Student: The target is an Fe-S metabolism associated domain-containing protein from Pseudoclavibacter: MHDVTLPESLDLLREELLEVSPRDRLELLAEIGAELPGVDPGDAESFERVIECQSPVFFDVSLTPERRVHLRISVPPGAPMTRGFAAALVQGVDGQEPEALLRLPEDLPSALGLTDLVSPLRRSGMVALQARAKRQLLERLSAAGLS

The starting antibody Fv, numbered sequentially along each chain, is: VH: EVQLVQSGPELKKPGASVKVSCKASGYDFLAYDINWVRQAPGQGLEWMGWIDTEESEPTYADDFKGRFVFSLDTSVSTAYLQISSLKAEDTAVYYCERGLNRENWGQGTLVTVSS VL: DIQVTQSPSSLSASVGDRVTITCITSTDEDNYINWYQQKPGKVPKLLISGANKLRPGVPSRFSGSGSGTDFTLTISSLQPEDVATYYCLQSGKKYDTFGQGTKVEIK

Here is the predicted structure of the unmutated complex.
């Protein structure tokens, strides 16, 4: 129990990624991106942009009445590896307690075994998406405490 | 269905150039790398390198740095291999191959370099 | 500079024989081994991925094993349609390397 502890879906994904060749891990991640839920274009207009991504990536974090994370991410078709990472993040934290997002390893790409396989720019965008989602969640939690 | 369809055979003289195409269909072209493999007549398979289709970033095996150039036209889901200053020893079948388990191959393109 | 040594270079065996082909790599780091069959005039066909994962539709007489630097492809009972050249492919983080191939014939 001294390895990185991840939400179950992310831990299973890490195991699956480790079963393919290092170069194939990013391609497998891109295939998982097909499972990223769509976002209504009208809703996405009000989402926050991840400016560290070269592609126009948008996201929103909200809380359900049951105090569960609702994470929505819009990723354009031309960024399949970013879409795969976004899908993994959604699978791991959407519908979960806030702690599922708050306690994720700071560098999730590294925790998934993608270190050195992701270009610096692509990694920067992935880490930024994760960090920005955490920040929005903290803002939503603070706002809910005041109302 | 995943398909990689390559351009037809080429007959060239030494010193010329050739450009082999590999048109992909049936999948998200930007999600998978394209590898290039050479097989000279009667010889084994030789990995030439690959191109990252999302970043358009080629990587070449040591023996293929120089006269061999990988490129893409993502608007038509096509990868290219260009060989300049052709030599007789460049005579071979050239394959494109899609990443992830390396299971999907083009049909091969015979390039013959003869004076 | 990864070296991949495949042996034997060729072999001749009878129908029903057990055939083994070996692939030895110069490094034990990040080794991912595929095995391919190439019949005369055909494109290579993937038989085994990740050293030991039999691909769908490949006959069960084919199996792969090994770890570290030593990998083996086994045909448990050679059939006439198995006449081909077999290649291992080592995949690393940036580079792939084919073995030189093993030609299998029926005597």
């Amino acid at each position: 129990m001294h390895d990185v502890t991840l939400p179950e879906s992310l831990d299973l994904l890490r195991e699956e990624l480790l079963e393919v060749s290092p170069r194939d891990r990013l391609e497998l991640l891109a295939e998982i991106g097909a499972e990223l839920p769509g976002v209504d274009p009208g809703d996405a207009e009000s989402f926050e942009r991840v400016i560290e991504c070269q592609s126009p990536v948008f996201f929103d974090v909200s809380l359900t009445p049951e105090r569960r994370v609702h994470l929505r991410i819009s990723v354009p078709p031309g960024a399949p590896m970013t879409r795969g990472f976004a899908a993994a993040l959604v699978q791991g934290v959407d519908g979960q307690e806030p702690e599922a997002l708050l306690r994720l390893p700071e560098d999730l790409p590294s925790a998934l075994g993608l270190t050195d396989l992701v270009s610096p720019l692509r990694r920067s965008g992935m880490v930024a998406l994760q960090a920005r989602a955490k920040r929005q969640l903290l803002e939503r939690l603070s706002a809910a405490g005041l109302s | 269905e995943v398909q990689l369809v390559q351009s037809g055979p080429e007959l060239k003289k030494p010193g010329a150039s050739v450009k082999v195409s590999c048109k992909a269909s049936g999948y998200d072209f930007l999600a998978y790398d394209i590898n290039w493999v050479r097989q000279a007549p009667g010889q084994g398979l030789e990995w030439m390198g690959w191109i990252d289709t999302e970043e358009s970033e080629p990587t070449y095996a040591d023996d293929f740095k120089g006269r061999f150039v990988f490129s893409l036209d993502t608007s038509v889901s096509t990868a290219y291999l260009q060989i300049s200053s052709l030599k007789a020893e460049d005579t071979a079948v050239y394959y494109c191959e899609r990443g992830l388990n390396r299971e999907n191959w083009g049909q091969g393109t015979l390039v013959t370099v003869s004076s | 500079d990864i070296q991949v040594t495949q042996s034997p270079s060729s072999l001749s065996a009878s129908v029903g024989d057990r055939v083994t082909i070996t692939c030895i790599t110069s490094t034990d780091e990040d080794n991912y081994i595929n095995w391919y069959q190439q019949k005369p005039g055909k494109v290579p066909k993937l038989l085994i991925s990740g050293a030991n994962k039999l691909r769908p539709g490949v006959p069960s007489r084919f199996s792969g094993s090994g770890s570290g630097t030593d990998f083996t492809l086994t045909i448990s009972s050679l059939q006439p349609e198995d006449v081909a050249t077999y290649y291992c492919l080592q995949s690393g983080k940036k580079y792939d390397t084919f073995g030189q191939g093993t030609k299998v014939e029926i005597k």

All structures and binding effects here are computed predictions, not measurements.

Is the VH G99I variant a stronger or weaker binder than the starting design, our first reference?

Tutor: Weaker, by prediction. VH G99 in CDR-H3 only grazes target D24 and E27, and with isoleucine there is no reliable pose. A branched side chain may not fit here.

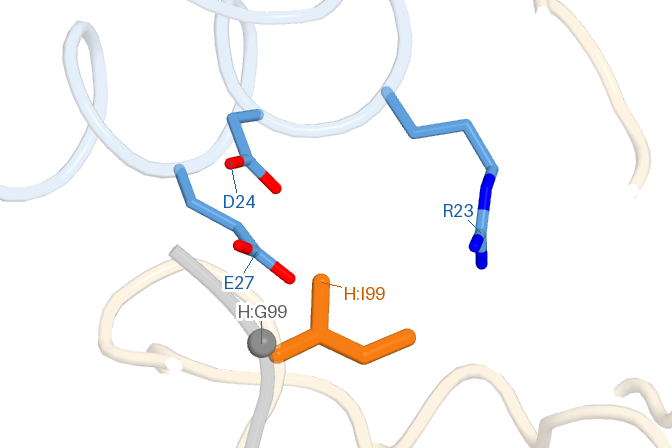
VH G99I is overlaid on the earlier pose near target R23, D24 and E27, with the old side chain gray, the new one orange and target residues blue. In every panel, a dashed line is a polar contact in that particular model; the text counts only contacts that most of the models share.

Student: If the binder carried VL K93H, would its binding get stronger?

Tutor: No, predicted binding stays about the same. This CDR-L3 position still rests against target P22 and L117 but loses its salt bridge to D116, which therefore seems dispensable.

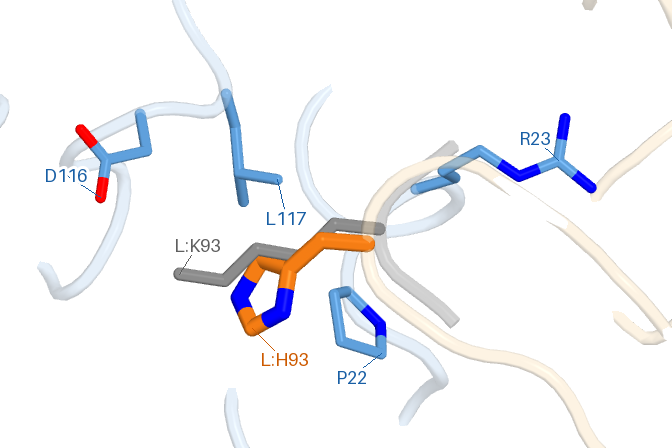
VL K93H is shown with target P22, D116 and L117.

Student: Would a design with VH D28N and VL Y32H be preferred over the reference?

Tutor: No, neither is predicted to bind better. VH 28 stays peripheral, near target P80. In CDR-L1, histidine keeps the tyrosine's contact with target V20 and S21, adds P22, and shifts a hydrogen bond from the E19 backbone to that of V20. Either polar ring appears to suit this loop.

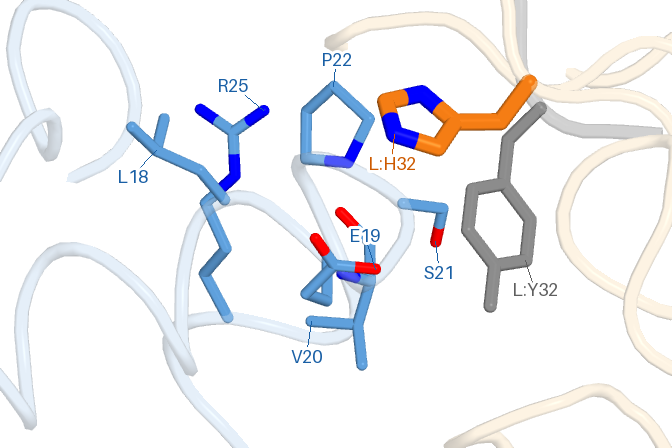
VL Y32H is shown with target E19, V20, S21 and P22.

Student: Following VH R102S, how does the binder compare with the reference?

Tutor: It is predicted to bind worse. The CDR-H3 arginine forms a salt bridge with target D24, despite lying near the positive R23. Serine cannot supply that charge, and the design has no dependable pose.

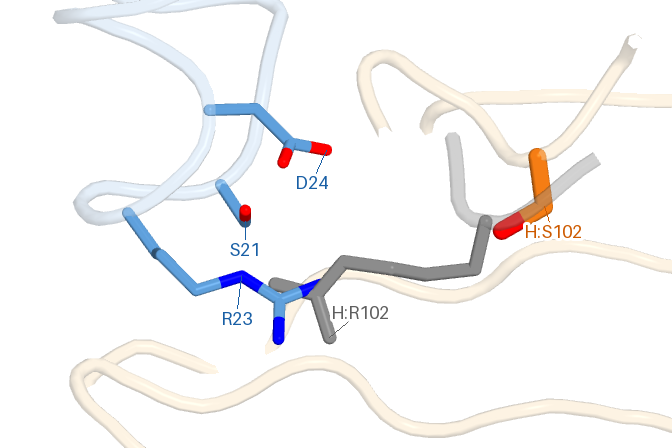
VH R102S is shown with target R23 and D24.

Student: What's the likely effect of VL D96W?

Tutor: Likely a loss in binding. The CDR-L3 aspartate pairs with target R23, while the tryptophan variant's pose is uncertain. Lost charge, added bulk or both could be responsible.

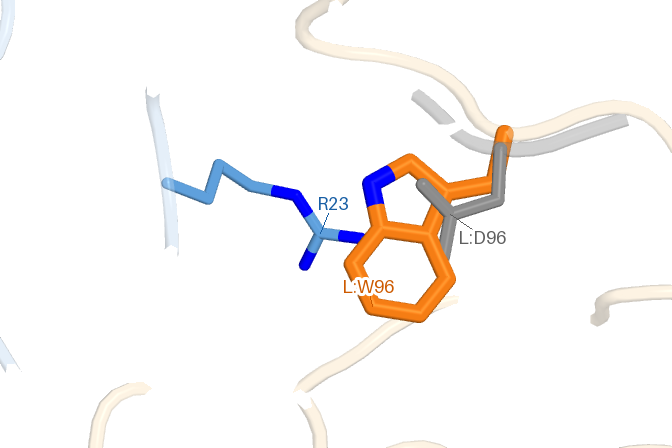
VL D96W is overlaid on the earlier pose beside target R23.

Student: Is the VH A31V variant stronger or weaker than the reference?

Tutor: Much stronger in the prediction, and it becomes the reference. Alanine in CDR-H1 reaches only target P80, whereas valine also meets A30 and E31. Its extra methyl groups probably fill space between that helix and the proline.

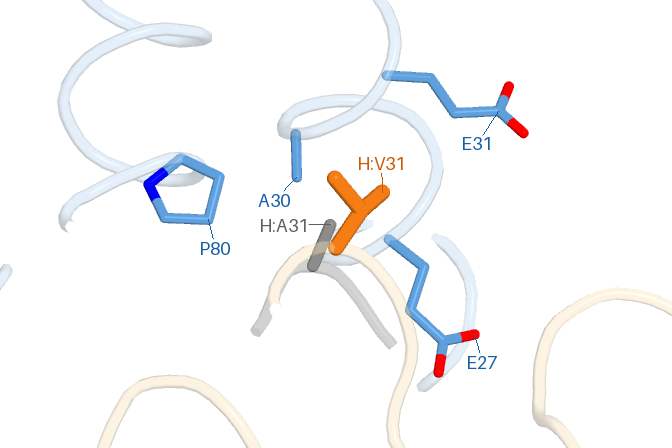
VH A31V is shown with target A30, E31 and P80.

Student: If the binder carried VH L30A and VH L100I, would binding get stronger?

Tutor: No, it is predicted to weaken greatly. Alanine in CDR-H1 keeps target P80 but loses G78. Isoleucine in CDR-H3 still touches target D24 and E27 but lacks the backbone hydrogen bond to E27. VH V31 also loses target E31, though VH E54 gains M81. The fit seems looser, but neither change can be singled out.

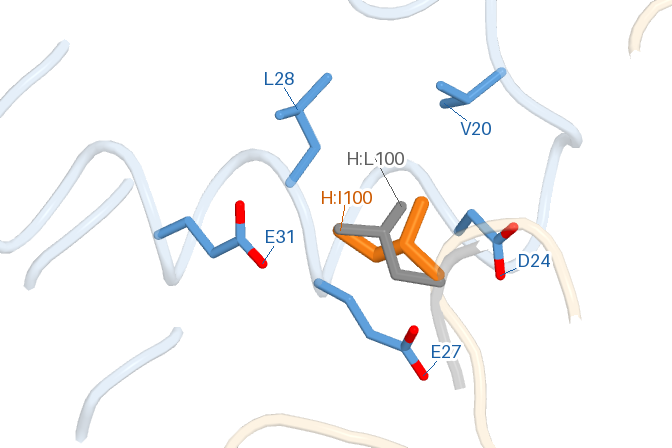
VH L100I is shown with target D24, E27 and E31.

Student: Would VH L30F with VL D96W be preferred over the reference?

Tutor: No, the reference is predicted to bind far better. The leucine against target G78 and P80 and the aspartate paired with R23 both give way to large rings, and no trustworthy pose emerges. VL D96W already has that effect alone, so this says little about phenylalanine.

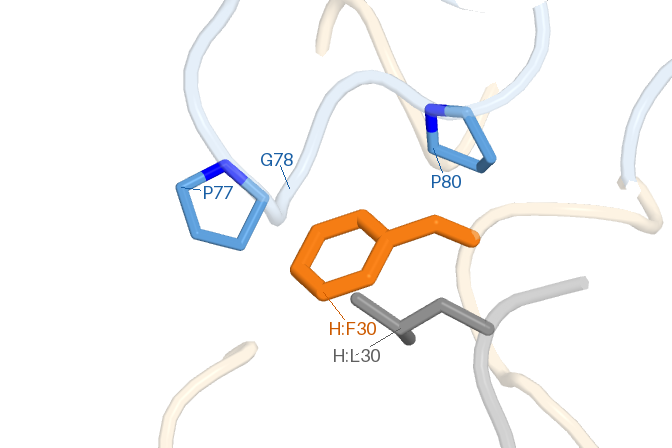
VH L30F is shown with target P77, G78 and P80.

Student: Following VH D33N, how does the binder compare?

Tutor: It is predicted to bind better and becomes the reference. The CDR-H1 aspartate forms a salt bridge with target R23 but sits against the negative E27. Asparagine gives up the bridge while keeping the contact and backbone hydrogen bond with E27, and VH L100 gains contact with target E31. Relief from repulsion apparently outweighs the lost pairing.

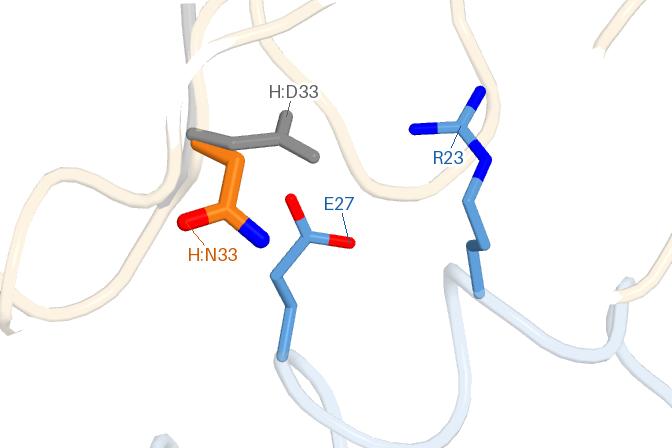
VH D33N is shown with target R23 and E27.

Student: What's the likely effect of VH G99F?

Tutor: Likely a large loss in binding. Glycine just brushes target E27, whereas phenylalanine presses against R23 and E27, and neighboring VH L100 loses target E31. Together with the isoleucine result, this suggests that bulk here crowds the interface.

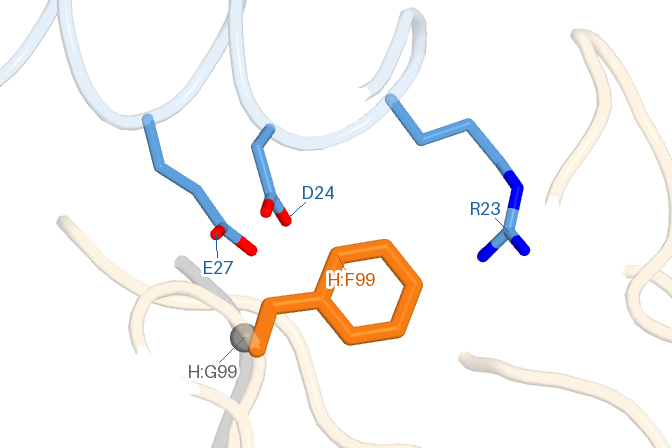
VH G99F is shown with target R23, D24 and E27.

Student: Is a design with VL Y32P and VL K93N stronger or weaker?

Tutor: Weaker, as modeled. Proline keeps only target S21, losing the tyrosine's contact with E19 and V20 and its hydrogen bond to the E19 backbone. Asparagine keeps target P22 but loses L117. Elsewhere, hydrogen bonds to target R23, D24 and E19 disappear, while one forms to E27. Reduced coverage is a plausible cause, though the changes are not separated.

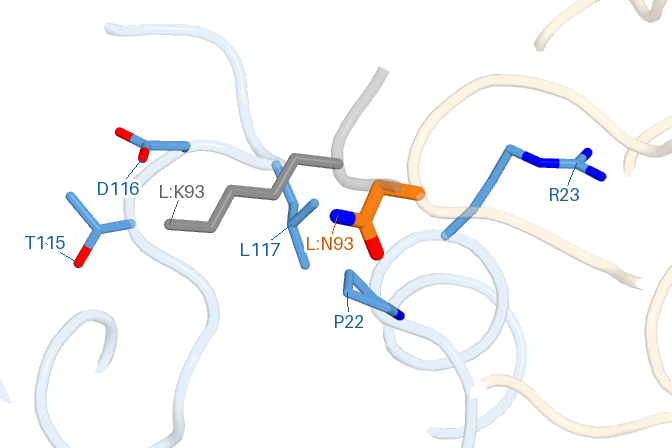
VL K93N is shown with target P22, D116 and L117.

Student: If the binder carried VH R102L, would binding get stronger?

Tutor: No, it is expected to weaken. The salt bridge to target D24 goes, and leucine makes no lasting contact. Since serine also falls short, the arginine's charge and reach probably matter.

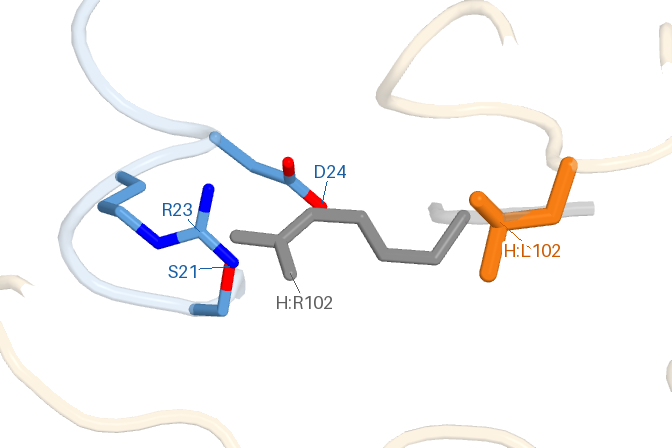
VH R102L is shown with target R23 and D24.

Student: Would VH V31A with VL S91R be preferred over the reference?

Tutor: No, the reference is predicted to bind far better, and this design has no reliable pose. It gives up the valine that meets target A30, E31 and P80, which was a large gain on its own. It also puts a long, charged side chain where a CDR-L3 serine skims target S21 and P22, but the cost of that is unclear.

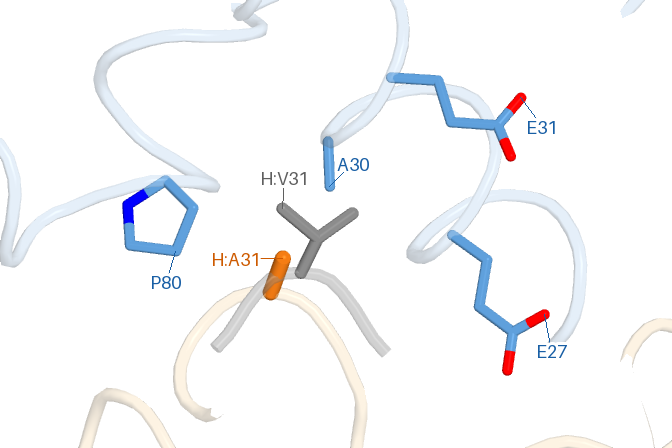
VH V31A is shown with target A30, E31 and P80.

Student: Following VH W50D, how does the binder compare?

Tutor: It is predicted to bind comparably. In CDR-H2, a ring lying against target R23 gives way to a salt bridge with it. VL S91 gains a hydrogen bond to target S21, while VH L100 and VL K53 lose theirs to D24 and E19. The trade appears even.

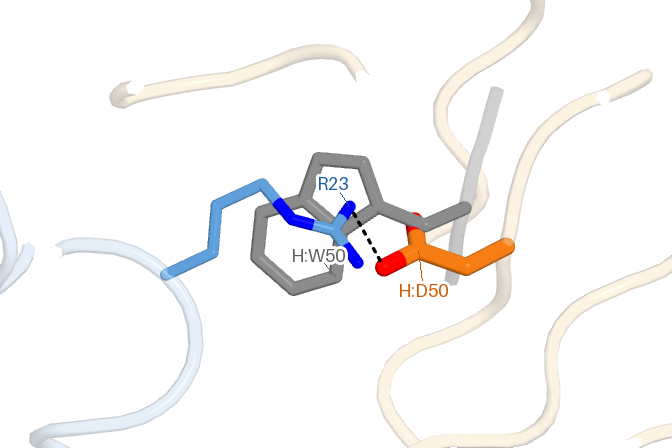
VH W50D is shown with target R23.

Student: What's the likely effect of VH D52E?

Tutor: Likely no real change in binding. Either acid at this CDR-H2 position forms a salt bridge with target R122. VH V31 loses target P80 and VH E55 loses a hydrogen bond to S119, with little apparent cost.

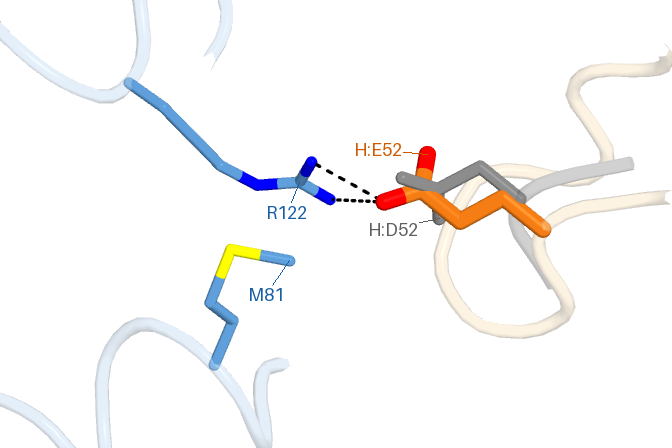
VH D52E is shown with target M81 and R122.

Student: Is a design with VH D52T and VL A51K stronger or weaker?

Tutor: Stronger, by prediction, so it becomes the reference. Threonine drops the salt bridge to target R122, though VH E54 and E55 still pair with that arginine. In CDR-L2, lysine reaches target E19, which alanine does not. VL Y32 gains contact with target P22 and hydrogen bonds to R25 and the L18 backbone, while VH E55 and VL K53 lose some contacts. A closer VL fit may explain the gain, but neither change earns the credit alone.

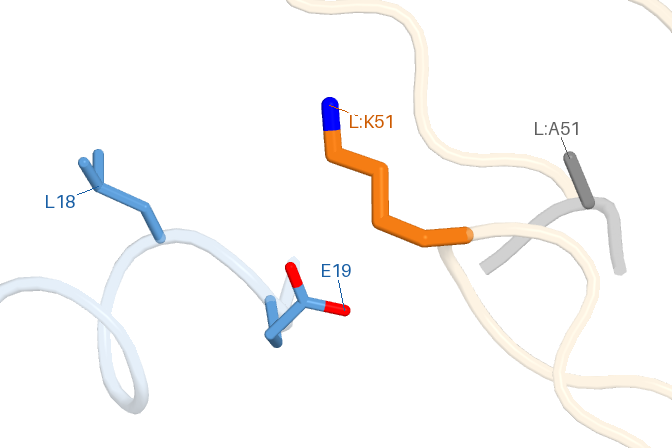
VL A51K is shown with target L18 and E19, with the old binder overlaid on the new pose.

Student: If the binder carried VH L100N, would binding get stronger?

Tutor: No, it is predicted to weaken sharply. Asparagine keeps the backbone hydrogen bonds to target D24 and E27 and adds a hydrogen bond to E31, but loses leucine's snug contact with D24 and L28. VH N35 also loses its bond to target R23, though new ones form elsewhere. Hydrophobic cover on this helix seems worth more than added polar bonds.

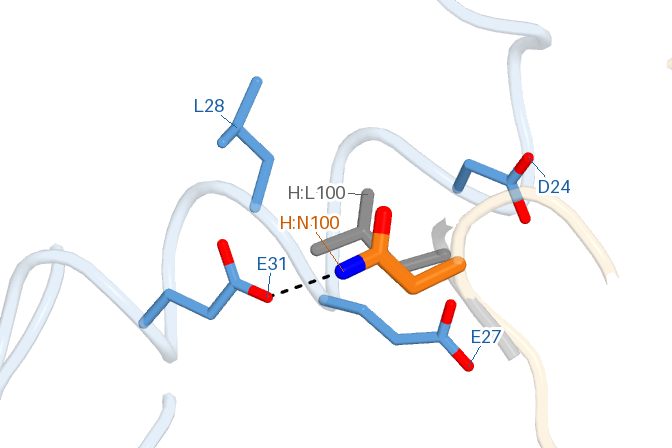
VH L100N is shown with target D24, E27, L28 and E31.

Student: Which design is best overall?

Tutor: The one carrying VH A31V, D33N and D52T with VL A51K. It has a confident modeled interface and is predicted to bind far better than the start: VH: EVQLVQSGPELKKPGASVKVSCKASGYDFLVYNINWVRQAPGQGLEWMGWITTEESEPTYADDFKGRFVFSLDTSVSTAYLQISSLKAEDTAVYYCERGLNRENWGQGTLVTVSS VL: DIQVTQSPSSLSASVGDRVTITCITSTDEDNYINWYQQKPGKVPKLLISGKNKLRPGVPSRFSGSGSGTDFTLTISSLQPEDVATYYCLQSGKKYDTFGQGTKVEIK

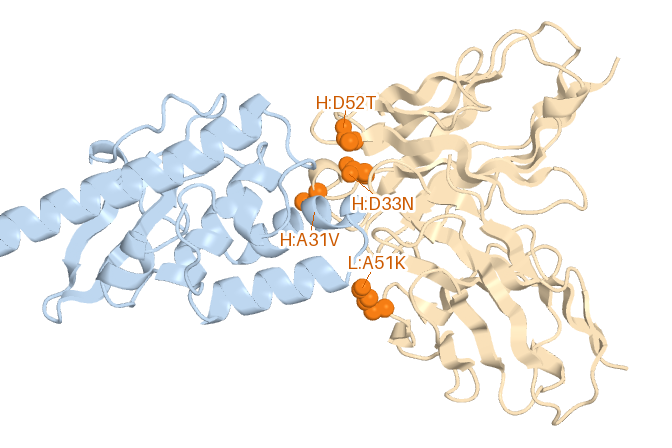
The final complex shows the target in pale blue, the binder in pale orange and side chains that differ from the start as orange spheres.

Student: What does this target want from a binder?

Tutor: The predictions favor well-fitted hydrophobic side chains along its D24 to E31 helix and around P80: valine at VH 31, leucine at VH 100 and probably leucine at VH 30. They favor glycine at VH 99 and neutral asparagine at VH 33, beside target E27.

The charge pairs to keep are VH R102 with target D24 and VL D96 with R23. VH E54 and E55 engage target R122, though their importance is untested. A polar ring at VL 32 suits the target's E19 to P22 stretch, and VL K51 is favored in combination with VH T52. VH 50 and VL 93 allow some variation.

The predictions argue against bulk at VH 99, an acid at VH 33, a small polar residue at VH 100, and giving up either charge pair.